A minibinder for the plasmid stabilization system protein of Sulfurimonas

The target is a plasmid stabilization system protein from Sulfurimonas, and the binder is a 93-residue minibinder. Every structure and every binding outcome below is a computer model's prediction, not a laboratory measurement.

Target sequence: MRIVRSKKYTTSLQEIMKFISFDSKNRALGFRNQLDKQISNIVNMPYKCRKSIYFDDEDIRDLIYKGYTIVYKVDEEKSTITIAGIKKYKAEL
Starting design: NKEKEKLLISILAMIAHSVNDDEVIEELKKEFPGDKELIDLVKEYLKYLSMFDKKGNENDDSEESKKKIAEYHKKLFILEDKIEERLKKLINQ

In silico complex, binder last:
Amino acid sequence: MRIVRSKKYTTSLQEIMKFISFDSKNRALGFRNQLDKQISNIVNMPYKCRKSIYFDDEDIRDLIYKGYTIVYKVDEEKSTITIAGIKKYKAEL
Amino acid sequence: NKEKEKLLISILAMIAHSVNDDEVIEELKKEFPGDKELIDLVKEYLKYLSMFDKKGNENDDSEESKKKIAEYHKKLFILEDKIEERLKKLINQ
Repeated sequence: MRIVRSKKYTTSLQEIMKFISFDSKNRALGFRNQLDKQISNIVNMPYKCRKSIYFDDEDIRDLIYKGYTIVYKVDEEKSTITIAGIKKYKAEL
Repeated sequence: NKEKEKLLISILAMIAHSVNDDEVIEELKKEFPGDKELIDLVKEYLKYLSMFDKKGNENDDSEESKKKIAEYHKKLFILEDKIEERLKKLINQ
């Protein structure tokens, strides 16, 4: 399976990295590098993470990192995992 | 004062996006020497952030798991407020 990052994810990540860069460019790069490592691991067990709290779809999953939710969709027909977005965790009530 | 606001934002960003918790703690000890209250709050925040990430990444949809995640999220929210309040006091001295 291959990983594709959506424009929504990339744009949101750039805003998060801009915020971290108030502290340190190196810390922002470290955050992205660790997040990329977590994302690359999804292919090993695509359904390891729980079903997304944002969508009623078994193929949409949530990865949690430093309180952020990385929403991704598994497409087995295309052998593709799409990283759909990143946002601060918010429990649906 | 904009310089103090920038410092506050920078420190909050460093804490919330820690890749190396020990480095963050050592930077805070250097910046605010002798302030045990801040260090204890930040250590507790980083501990609960790790627990939140771990629990959120378990594929466990039980009500017990959901309650635990909500408990950790509430604790993180309270600690963030306390850290910001303490930092404002220290920065404005």

1. The first variant carries Asn57Lys + Asn59Tyr. In the starting design, Asn57, in the binder's third helix, rests on the target's Ile64 and its side chain hydrogen-bonds to that residue's backbone. Asn59, in the loop that follows, does the same kind of job at the backbone of target Tyr47 and also touches target Cys49. Given both substitutions, the variant is expected to fall far short of the incumbent, which stays as it is. The model gives no trustworthy placement for this variant, so its new contacts cannot be read. One possible reason is that neither lysine nor tyrosine carries the amide group with which asparagine makes these bonds.

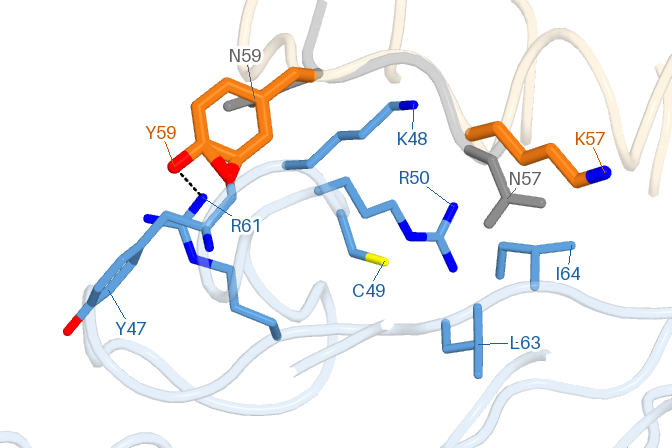
Asn59Tyr and Asn57Lys near target residues Tyr47, Cys49 and Ile64, with the old side chains in gray, the new ones in orange and the target's residues in blue. Throughout, dashed lines are the polar contacts of just the one model drawn; the description keeps to bonds found in a majority of the models.

2. Next comes Ser10Gln + Glu58Arg, again on the starting design. Ser10 lies in the binder's first helix against target Asp23. Glu58, in the loop after helix 3, contributes a hydrogen bond from its backbone to target Arg50. Together, the substitutions likely disfavor complex formation, by a plain margin in the prediction, and the incumbent is kept. Gln10 turns to target Phe22, touching it and hydrogen-bonding to its backbone, while Arg58 keeps the backbone bond to Arg50. A likely cost is the new positive charge at position 58, next to a target arginine, though the pair was not tested separately.

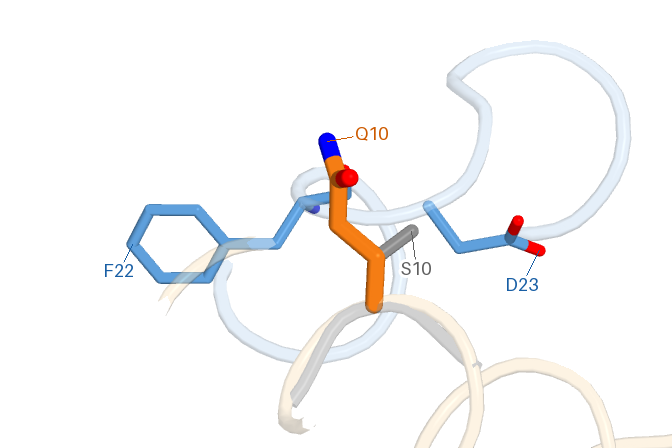
Ser10Gln beside target residues Phe22 and Asp23.

3. The third variant is Met14Arg + Asn57Trp. Met14, in helix 1, lies against target Asp23 and Arg27; Asn57 has the Ile64 contacts described above. Introduce the two substitutions and what you get is a predicted decline in binding, so the incumbent does not change. Arg14 forms a salt bridge with Asp23 but also sits close to the like-charged Arg27. Trp57 spreads over target Lys48, Cys49 and Leu63 and no longer bonds to the Ile64 backbone. The loss of that bond may outweigh the wider surface contact, but Arg14 could equally be to blame.

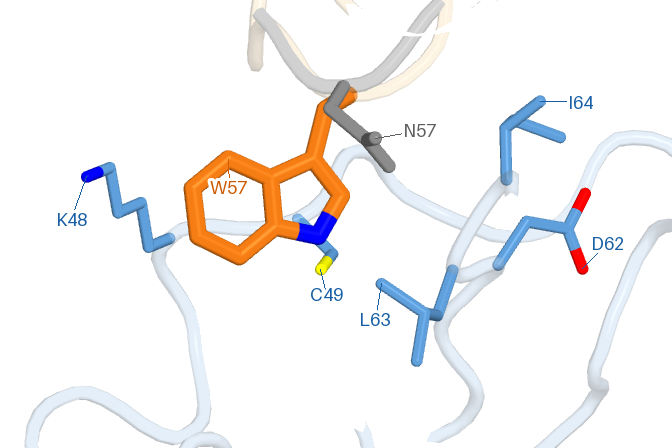
Asn57Trp among target residues Lys48, Cys49, Leu63 and Ile64.

4. Here the substitutions are Ala13Ile + Asp53Glu. Ala13, in helix 1, touches only target Phe19. Asp53, in helix 3, lies against target Tyr65 and Lys66, and its side chain hydrogen-bonds to the backbone of Lys66 and Gly67. The predicted consequence for complex formation is a large gain, and this variant becomes the new incumbent. Ile13 now reaches target Phe19, Ile20, Phe22 and Asp23. Glu53 keeps Tyr65 and the bond to the Lys66 backbone but gives up the one to Gly67. Elsewhere, binder Ser18 gains a hydrogen bond to target Arg27. The larger nonpolar side chain at position 13 is a plausible source of the gain, although the pair leaves the credit undivided.

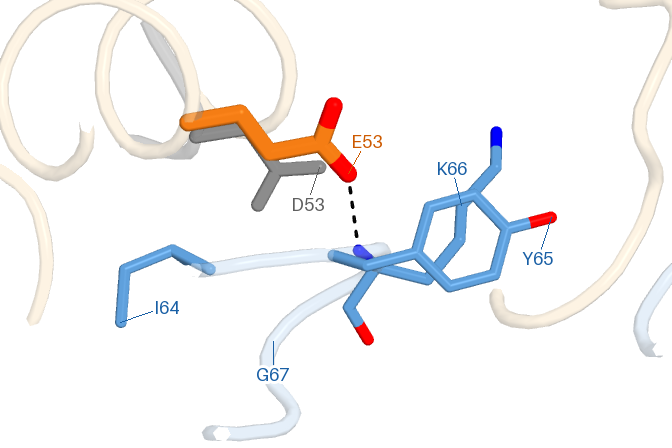
Asp53Glu beside target residues Tyr65, Lys66 and Gly67.

5. A single substitution follows, Val19Pro. Val19 sits in the loop just after helix 1, against target Gly30. Consider this change on the new incumbent: it tends to worsen binding, and the predicted loss is large. The incumbent stays. Pro19 has no lasting contact with the target, and the whole binder settles in a different pose. Proline's rigid ring restricts the backbone, so it may not allow the loop shape that the original pose needs.

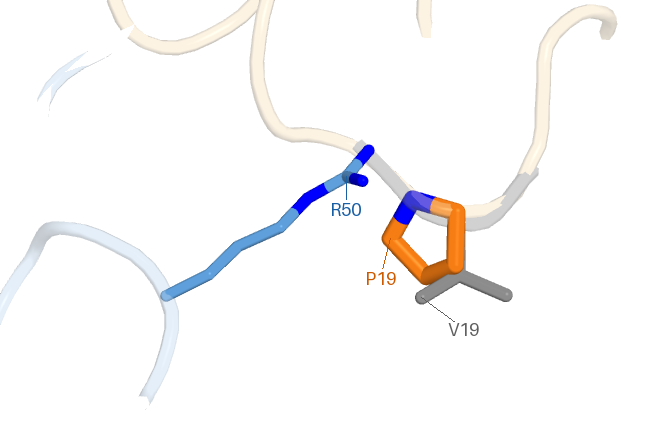
Val19Pro near target Arg50, with the old binder laid onto the new pose.

6. The next variant combines Asn57Phe + Glu58Trp. Asn57 still hydrogen-bonds to the Ile64 backbone, and Glu58 still reaches Arg50 through its own backbone. Against the incumbent, this variant loses heavily on predicted affinity and is not carried forward. Phe57 finds no steady partner on the target. Trp58 keeps a backbone bond to Arg50 and lies against that residue, but the backbone bonds from binder Lys55 and Gly56 to Arg50 disappear, as does the contact between binder Phe52 and target Tyr89. Phenylalanine cannot hydrogen-bond through its side chain, which may be part of the cost; the share due to Trp58 is unknown.

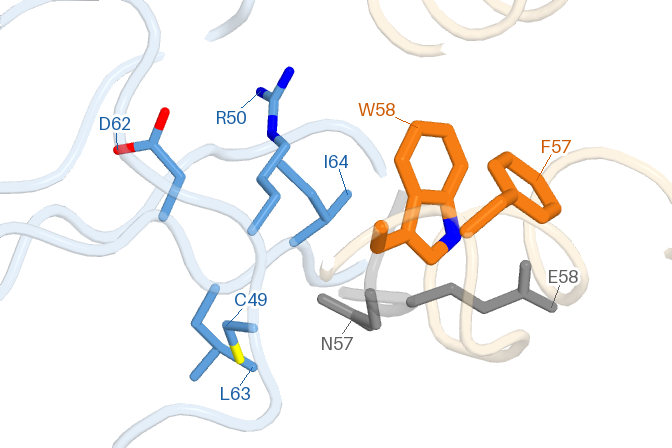
Glu58Trp and Asn57Phe near target residues Cys49, Arg50, Leu63 and Ile64.

7. Now Ile13Gln + Asp60Glu. Ile13 covers target Phe19, Ile20, Phe22 and Asp23, while Asp60, in the loop after helix 3, hydrogen-bonds to Arg50 through its backbone. Given these substitutions, the variant is expected to fall plainly short of the incumbent, which remains. Gln13 bonds to the backbone of Phe19 but otherwise touches only that residue. Glu60 keeps its predecessor's bond. A polar side chain is probably a poor match for this largely nonpolar patch, and the unchanged contact at position 60 is consistent with that, without proving it.

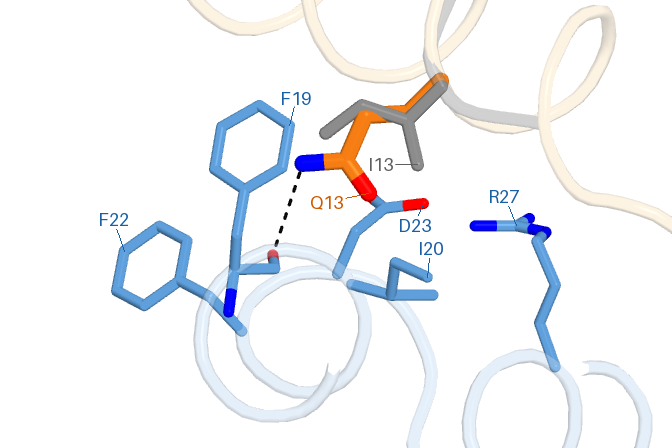
Ile13Gln among target residues Phe19, Ile20, Phe22 and Asp23.

8. Glu71Lys is tested alone. Glu71 is in the binder's fourth helix and has no steady contact with the target. The substitution likely leaves complex formation unaffected: the prediction is about level with the incumbent, which is retained. Lys71 has no steady contact either. Even a reversal of charge seems to matter little here, presumably because the side chain is away from the interface.

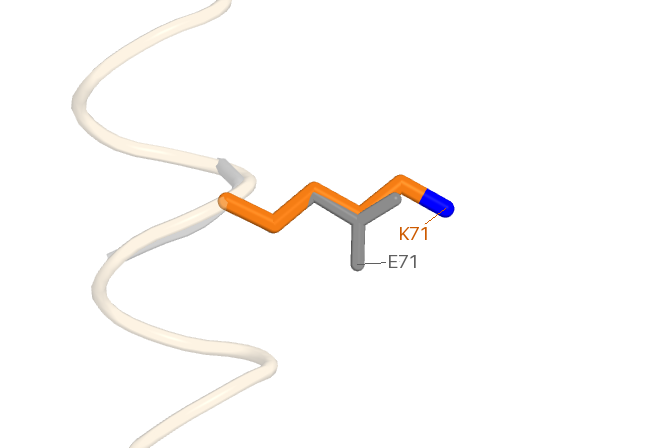
Glu71Lys, with no target residue close enough to be drawn.

9. This variant has Ile69Glu + His73Leu, both in helix 4, where Ile69 and His73 each lie against target Tyr89. Introduce the pair and what you get is a large predicted decline in binding, so the incumbent holds. Glu69 forms a salt bridge with target Arg50, and Leu73 stays on Tyr89. Even so, the pose shifts, and the bonds from binder Ser18 to Arg27 and from the backbones of Lys55 and Glu58 to Arg50 are lost. The new salt bridge apparently does not repay those losses, and the two substitutions cannot be judged separately.

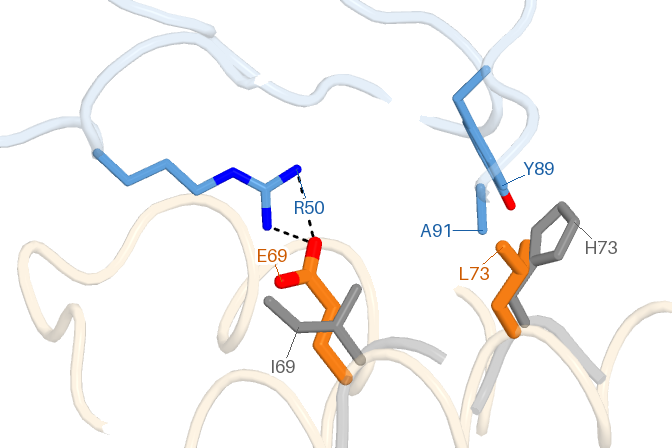
His73Leu and Ile69Glu near target residues Arg50, Tyr89 and Ala91.

10. Leu49Ser + Phe52Trp alters two neighbors in helix 3. Leu49 lies along target Lys66, and Phe52 contacts target Ile64 and Tyr89. The predicted consequence for complex formation is a plain loss, and the incumbent is unchanged. Ser49 has no steady contact. Trp52 keeps both of its predecessor's partners and adds Gly67, while the bond between binder Ser18 and target Arg27 goes missing. Serine is probably too short to cover Lys66, but the part played by the bulkier tryptophan remains open.

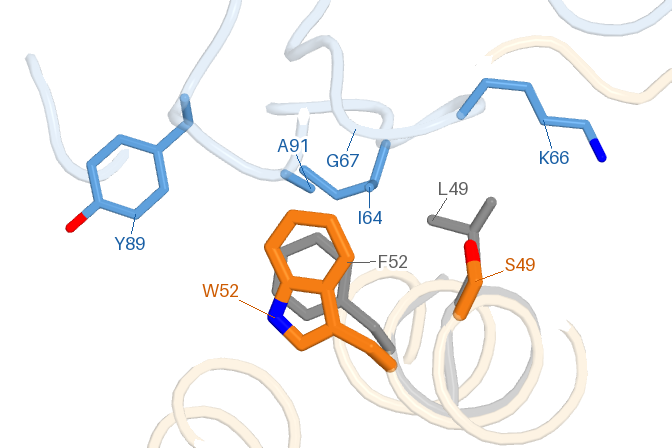
Phe52Trp and Leu49Ser near target residues Ile64, Lys66, Gly67 and Tyr89.

11. The substitutions here are Asp21Arg + Glu53Arg. Asp21, in the short second helix, only grazes target Lys66. Glu53 contacts Tyr65, and its side chain bonds to the Lys66 backbone. Consider the two together: they tend to worsen binding, with a large predicted drop, and the incumbent is kept. The binder takes up a different pose in which Arg21 has no steady contact and Arg53 lies close to target Arg50. Swapping negative for positive charge against a target surface rich in lysine and arginine is a likely cause, with the two positions not separated.

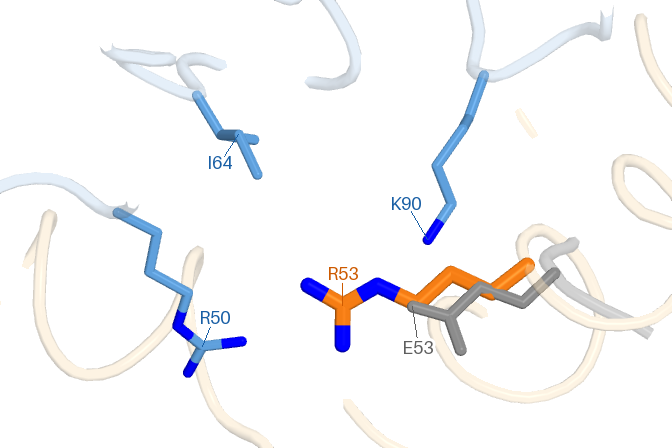
Glu53Arg near target residues Arg50, Ile64 and Lys90, with the old binder laid onto the new pose.

12. Lys6Ile + Met14Ser changes two positions in helix 1. Lys6 touches target Phe22, and Met14 lies against target Arg27. Against the incumbent, the variant loses on predicted affinity by a wide margin, so nothing is carried forward. In the different pose that results, Ile6 only brushes target Asn41 and Asn44, and Ser14 only brushes Lys48. Serine offers much less surface than methionine, which may loosen this end of the helix, but the contacts do not show which change moved the binder.

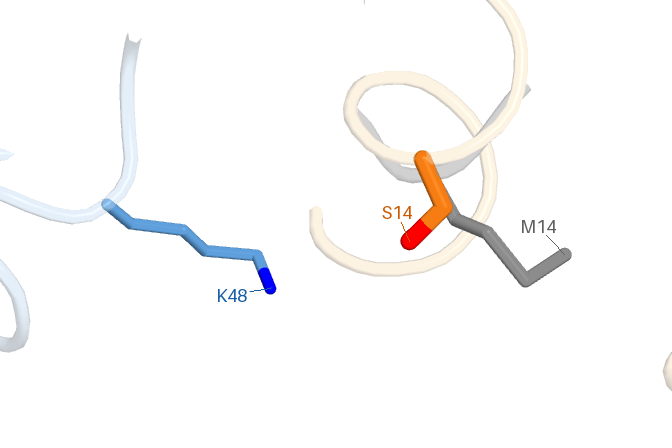
Met14Ser near target Lys48, with the old binder laid onto the new pose.

13. Gly56Ala stands alone. Gly56, near the end of helix 3, has no side chain to offer and contributes a backbone hydrogen bond to target Arg50. Given this substitution, the variant is expected to surpass the incumbent by a plain margin, and it takes over that role. Ala56 keeps the bond to Arg50 and also touches target Ile64, while binder Val19 gains contact with target Gln34. The added methyl group probably helps by making a small nonpolar contact with Ile64.

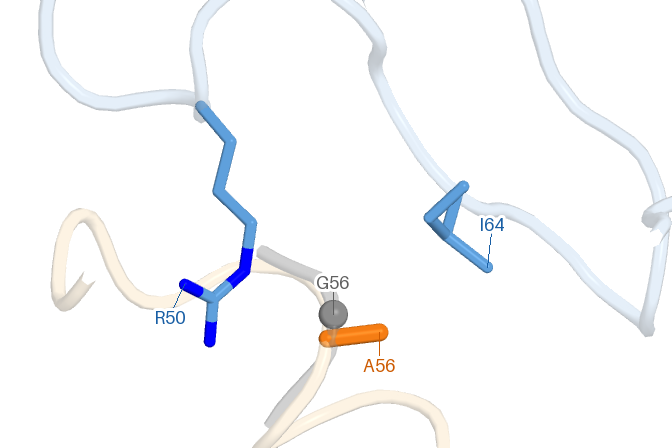
Gly56Ala beside target residues Arg50 and Ile64.

14. Ile13Leu returns to position 13, this time alone. Ile13 contacts target Phe19, Ile20, Phe22 and Asp23. The substitution likely disfavors complex formation, with a plain predicted loss, and the incumbent remains. Leu13 keeps three of those contacts but misses Ile20, and the bond from binder Ser18 to target Arg27 is also lost. The two side chains are equally large and similarly nonpolar, so the difference may come from their shape.

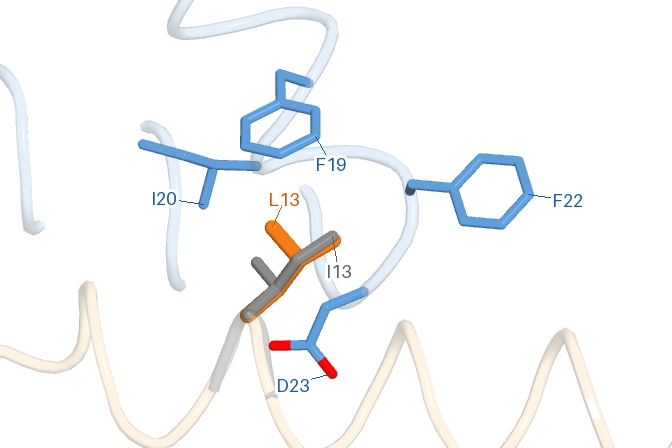
Ile13Leu among target residues Phe19, Ile20, Phe22 and Asp23.

15. Ser10Thr + Glu53Pro comes next. Ser10 touches target Asp23 and hydrogen-bonds to it, and Glu53 holds Tyr65 and the Lys66 backbone. Introduce both and what you get is a large predicted decline in binding; the incumbent stays. No dependable placement emerges, so the new contacts are unknown. Proline fits poorly inside a helix and cannot supply glutamate's side-chain hydrogen bond, which makes it the likelier culprit, though Thr10 is not cleared.

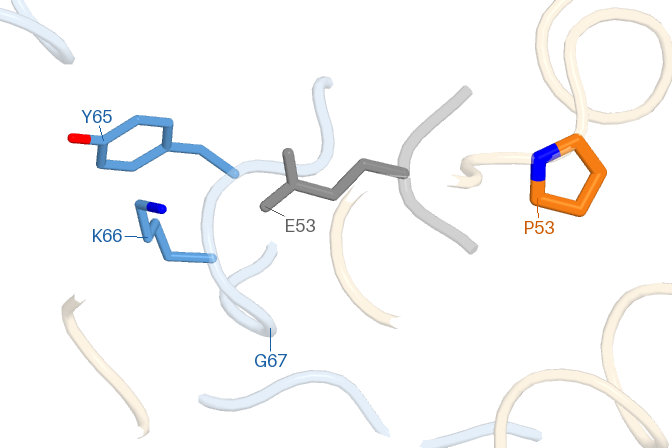
Glu53Pro near target residues Tyr65, Lys66 and Gly67, with the variant laid onto the earlier design's pose.

16. Ile9Met + Met14Gln changes helix 1 again. Ile9 lies against target Phe22, and Met14 against target Arg27. The predicted consequence for complex formation is a plain loss, and the incumbent is kept. Met9 still touches Phe22, and Gln14 still touches Arg27. The contacts therefore do not explain the result.

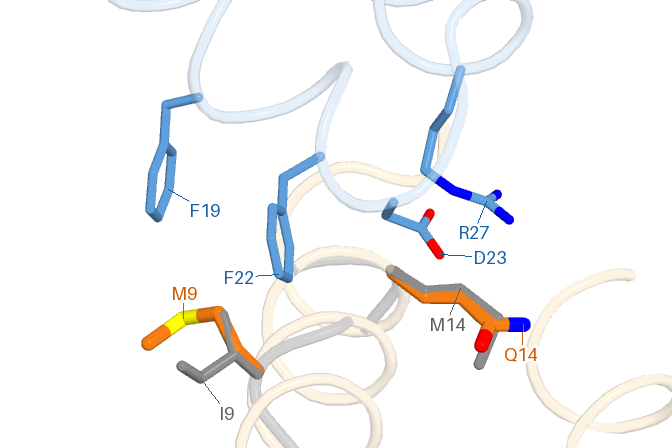
Met14Gln and Ile9Met near target residues Phe19, Phe22, Asp23 and Arg27.

17. The pair here is Ala16Ile + Asp61Asn. Ala16, in helix 1, just grazes target Lys66, while Asp61, in the loop before helix 4, forms a salt bridge with target Arg50. Consider the two together: they tend to worsen binding, by a plain predicted margin, and the incumbent does not change. Ile16 gains nothing beyond the same glancing contact. Asn61 hydrogen-bonds to Arg50, but the bond from binder Ser18 to target Arg27 is lost. Giving up a negative charge beside the basic Arg50 and Lys51 is a possible cause, though Ile16 may contribute.

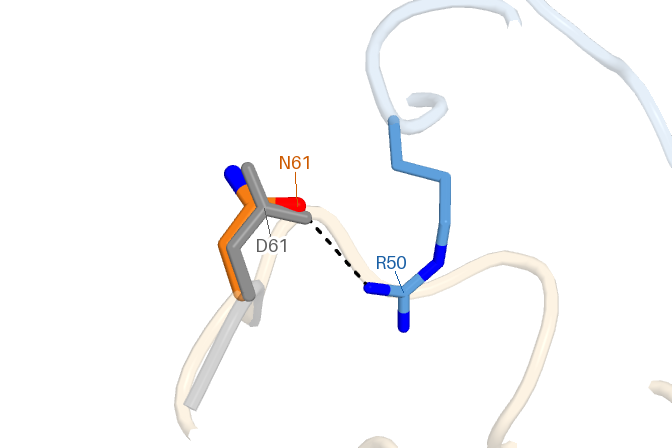
Asp61Asn beside target Arg50.

18. Glu53Ala tests position 53 by itself. Glu53 contacts Tyr65, and its side chain bonds to the backbone of Lys66. Against the incumbent, the variant loses on predicted affinity by a large margin and is dropped. Ala53 touches target Tyr89 instead, the pose shifts, and contacts made by binder Ser10, Ser18 and Val19 fall away. Alanine cannot form the side-chain hydrogen bond to Lys66, and that loss probably matters most.

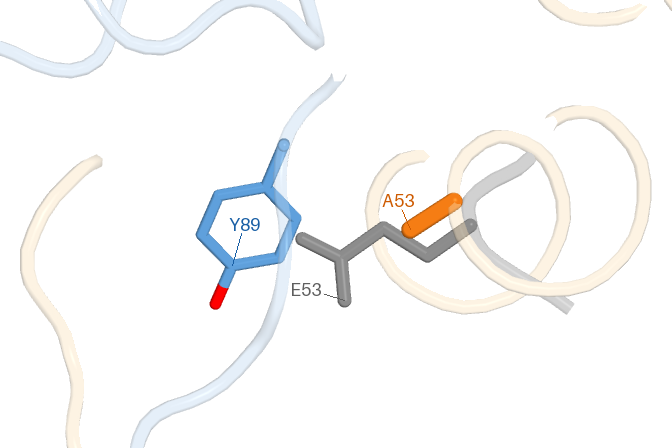
Glu53Ala near target Tyr89, with the old binder laid onto the new pose.

19. The last variant is Ile9Lys + Asp61Glu. Ile9 lies against target Phe22, and Asp61 forms the salt bridge with target Arg50. Given these substitutions, the variant is expected to surpass the incumbent by a plain margin, and it replaces it. Lys9 still touches Phe22. Glu61 gives up the salt bridge, and its side chain hydrogen-bonds to the backbone of target Lys51. Glutamate does preserve the negative charge beside this basic stretch, but the contacts do not clearly explain the gain, nor show which substitution provides it.

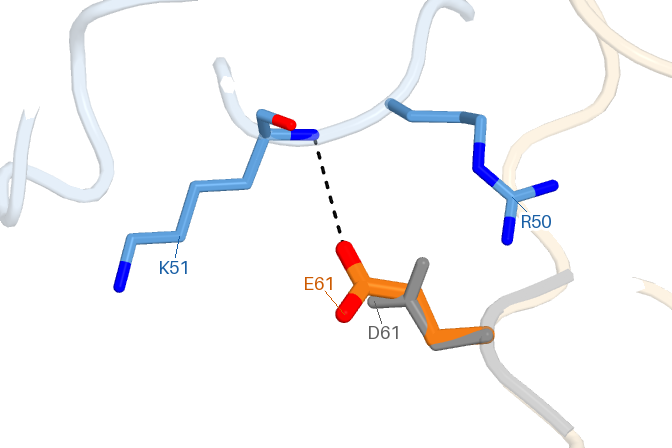
Asp61Glu beside target residues Arg50 and Lys51.

The best design overall is this last one. It differs from the start by Ile9Lys, Ala13Ile, Asp53Glu, Gly56Ala and Asp61Glu, and is predicted to bind far better than the starting design.

Final design: NKEKEKLLKSILIMIAHSVNDDEVIEELKKEFPGDKELIDLVKEYLKYLSMFEKKANENDESEESKKKIAEYHKKLFILEDKIEERLKKLINQ

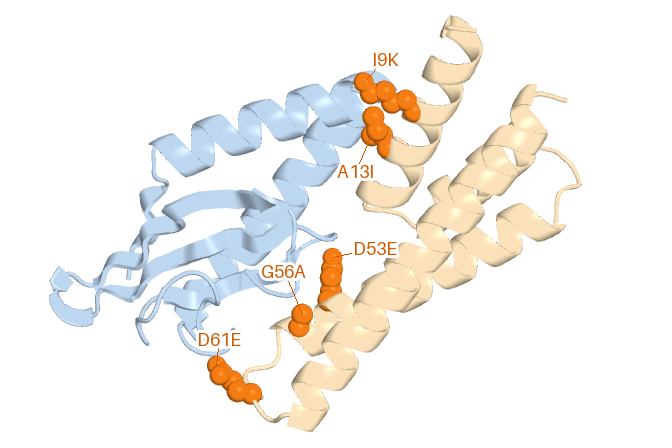
The whole final complex, with the target in pale blue, the binder in pale orange and the side chains that differ from the start as orange spheres.

What this target wants from a binder, as far as the predictions go, begins with a nonpolar side chain on helix 1. Position 13 faces target Phe19, Ile20 and Phe22, and isoleucine is favored there: leucine alone is predicted to be worse, and glutamine also lost, in a pair. At position 9, lysine appears in a winning pair and methionine in a losing one, so contact with Phe22 alone does not decide the matter. Met14 is best left in place, since arginine, serine and glutamine all came with losses, each alongside another change.

On helix 3, position 53 favors glutamate, which reaches the Lys66 backbone. Alanine alone costs a great deal, and arginine and proline came with equally heavy losses in pairs. Asn57 also bonds to a backbone, at Ile64, and lysine, tryptophan and phenylalanine each accompanied a decline. Alanine is favored over glycine at 56, where a small nonpolar contact with Ile64 seems useful.

In the loop after helix 3, the target's Arg50 and Lys51 appear to suit negative charge: glutamate at 61 belongs to a winning pair, and asparagine to a losing one. The predictions advise against proline at 19 and, more tentatively, against added positive charge near Arg50. Position 71, away from the interface, tolerates change.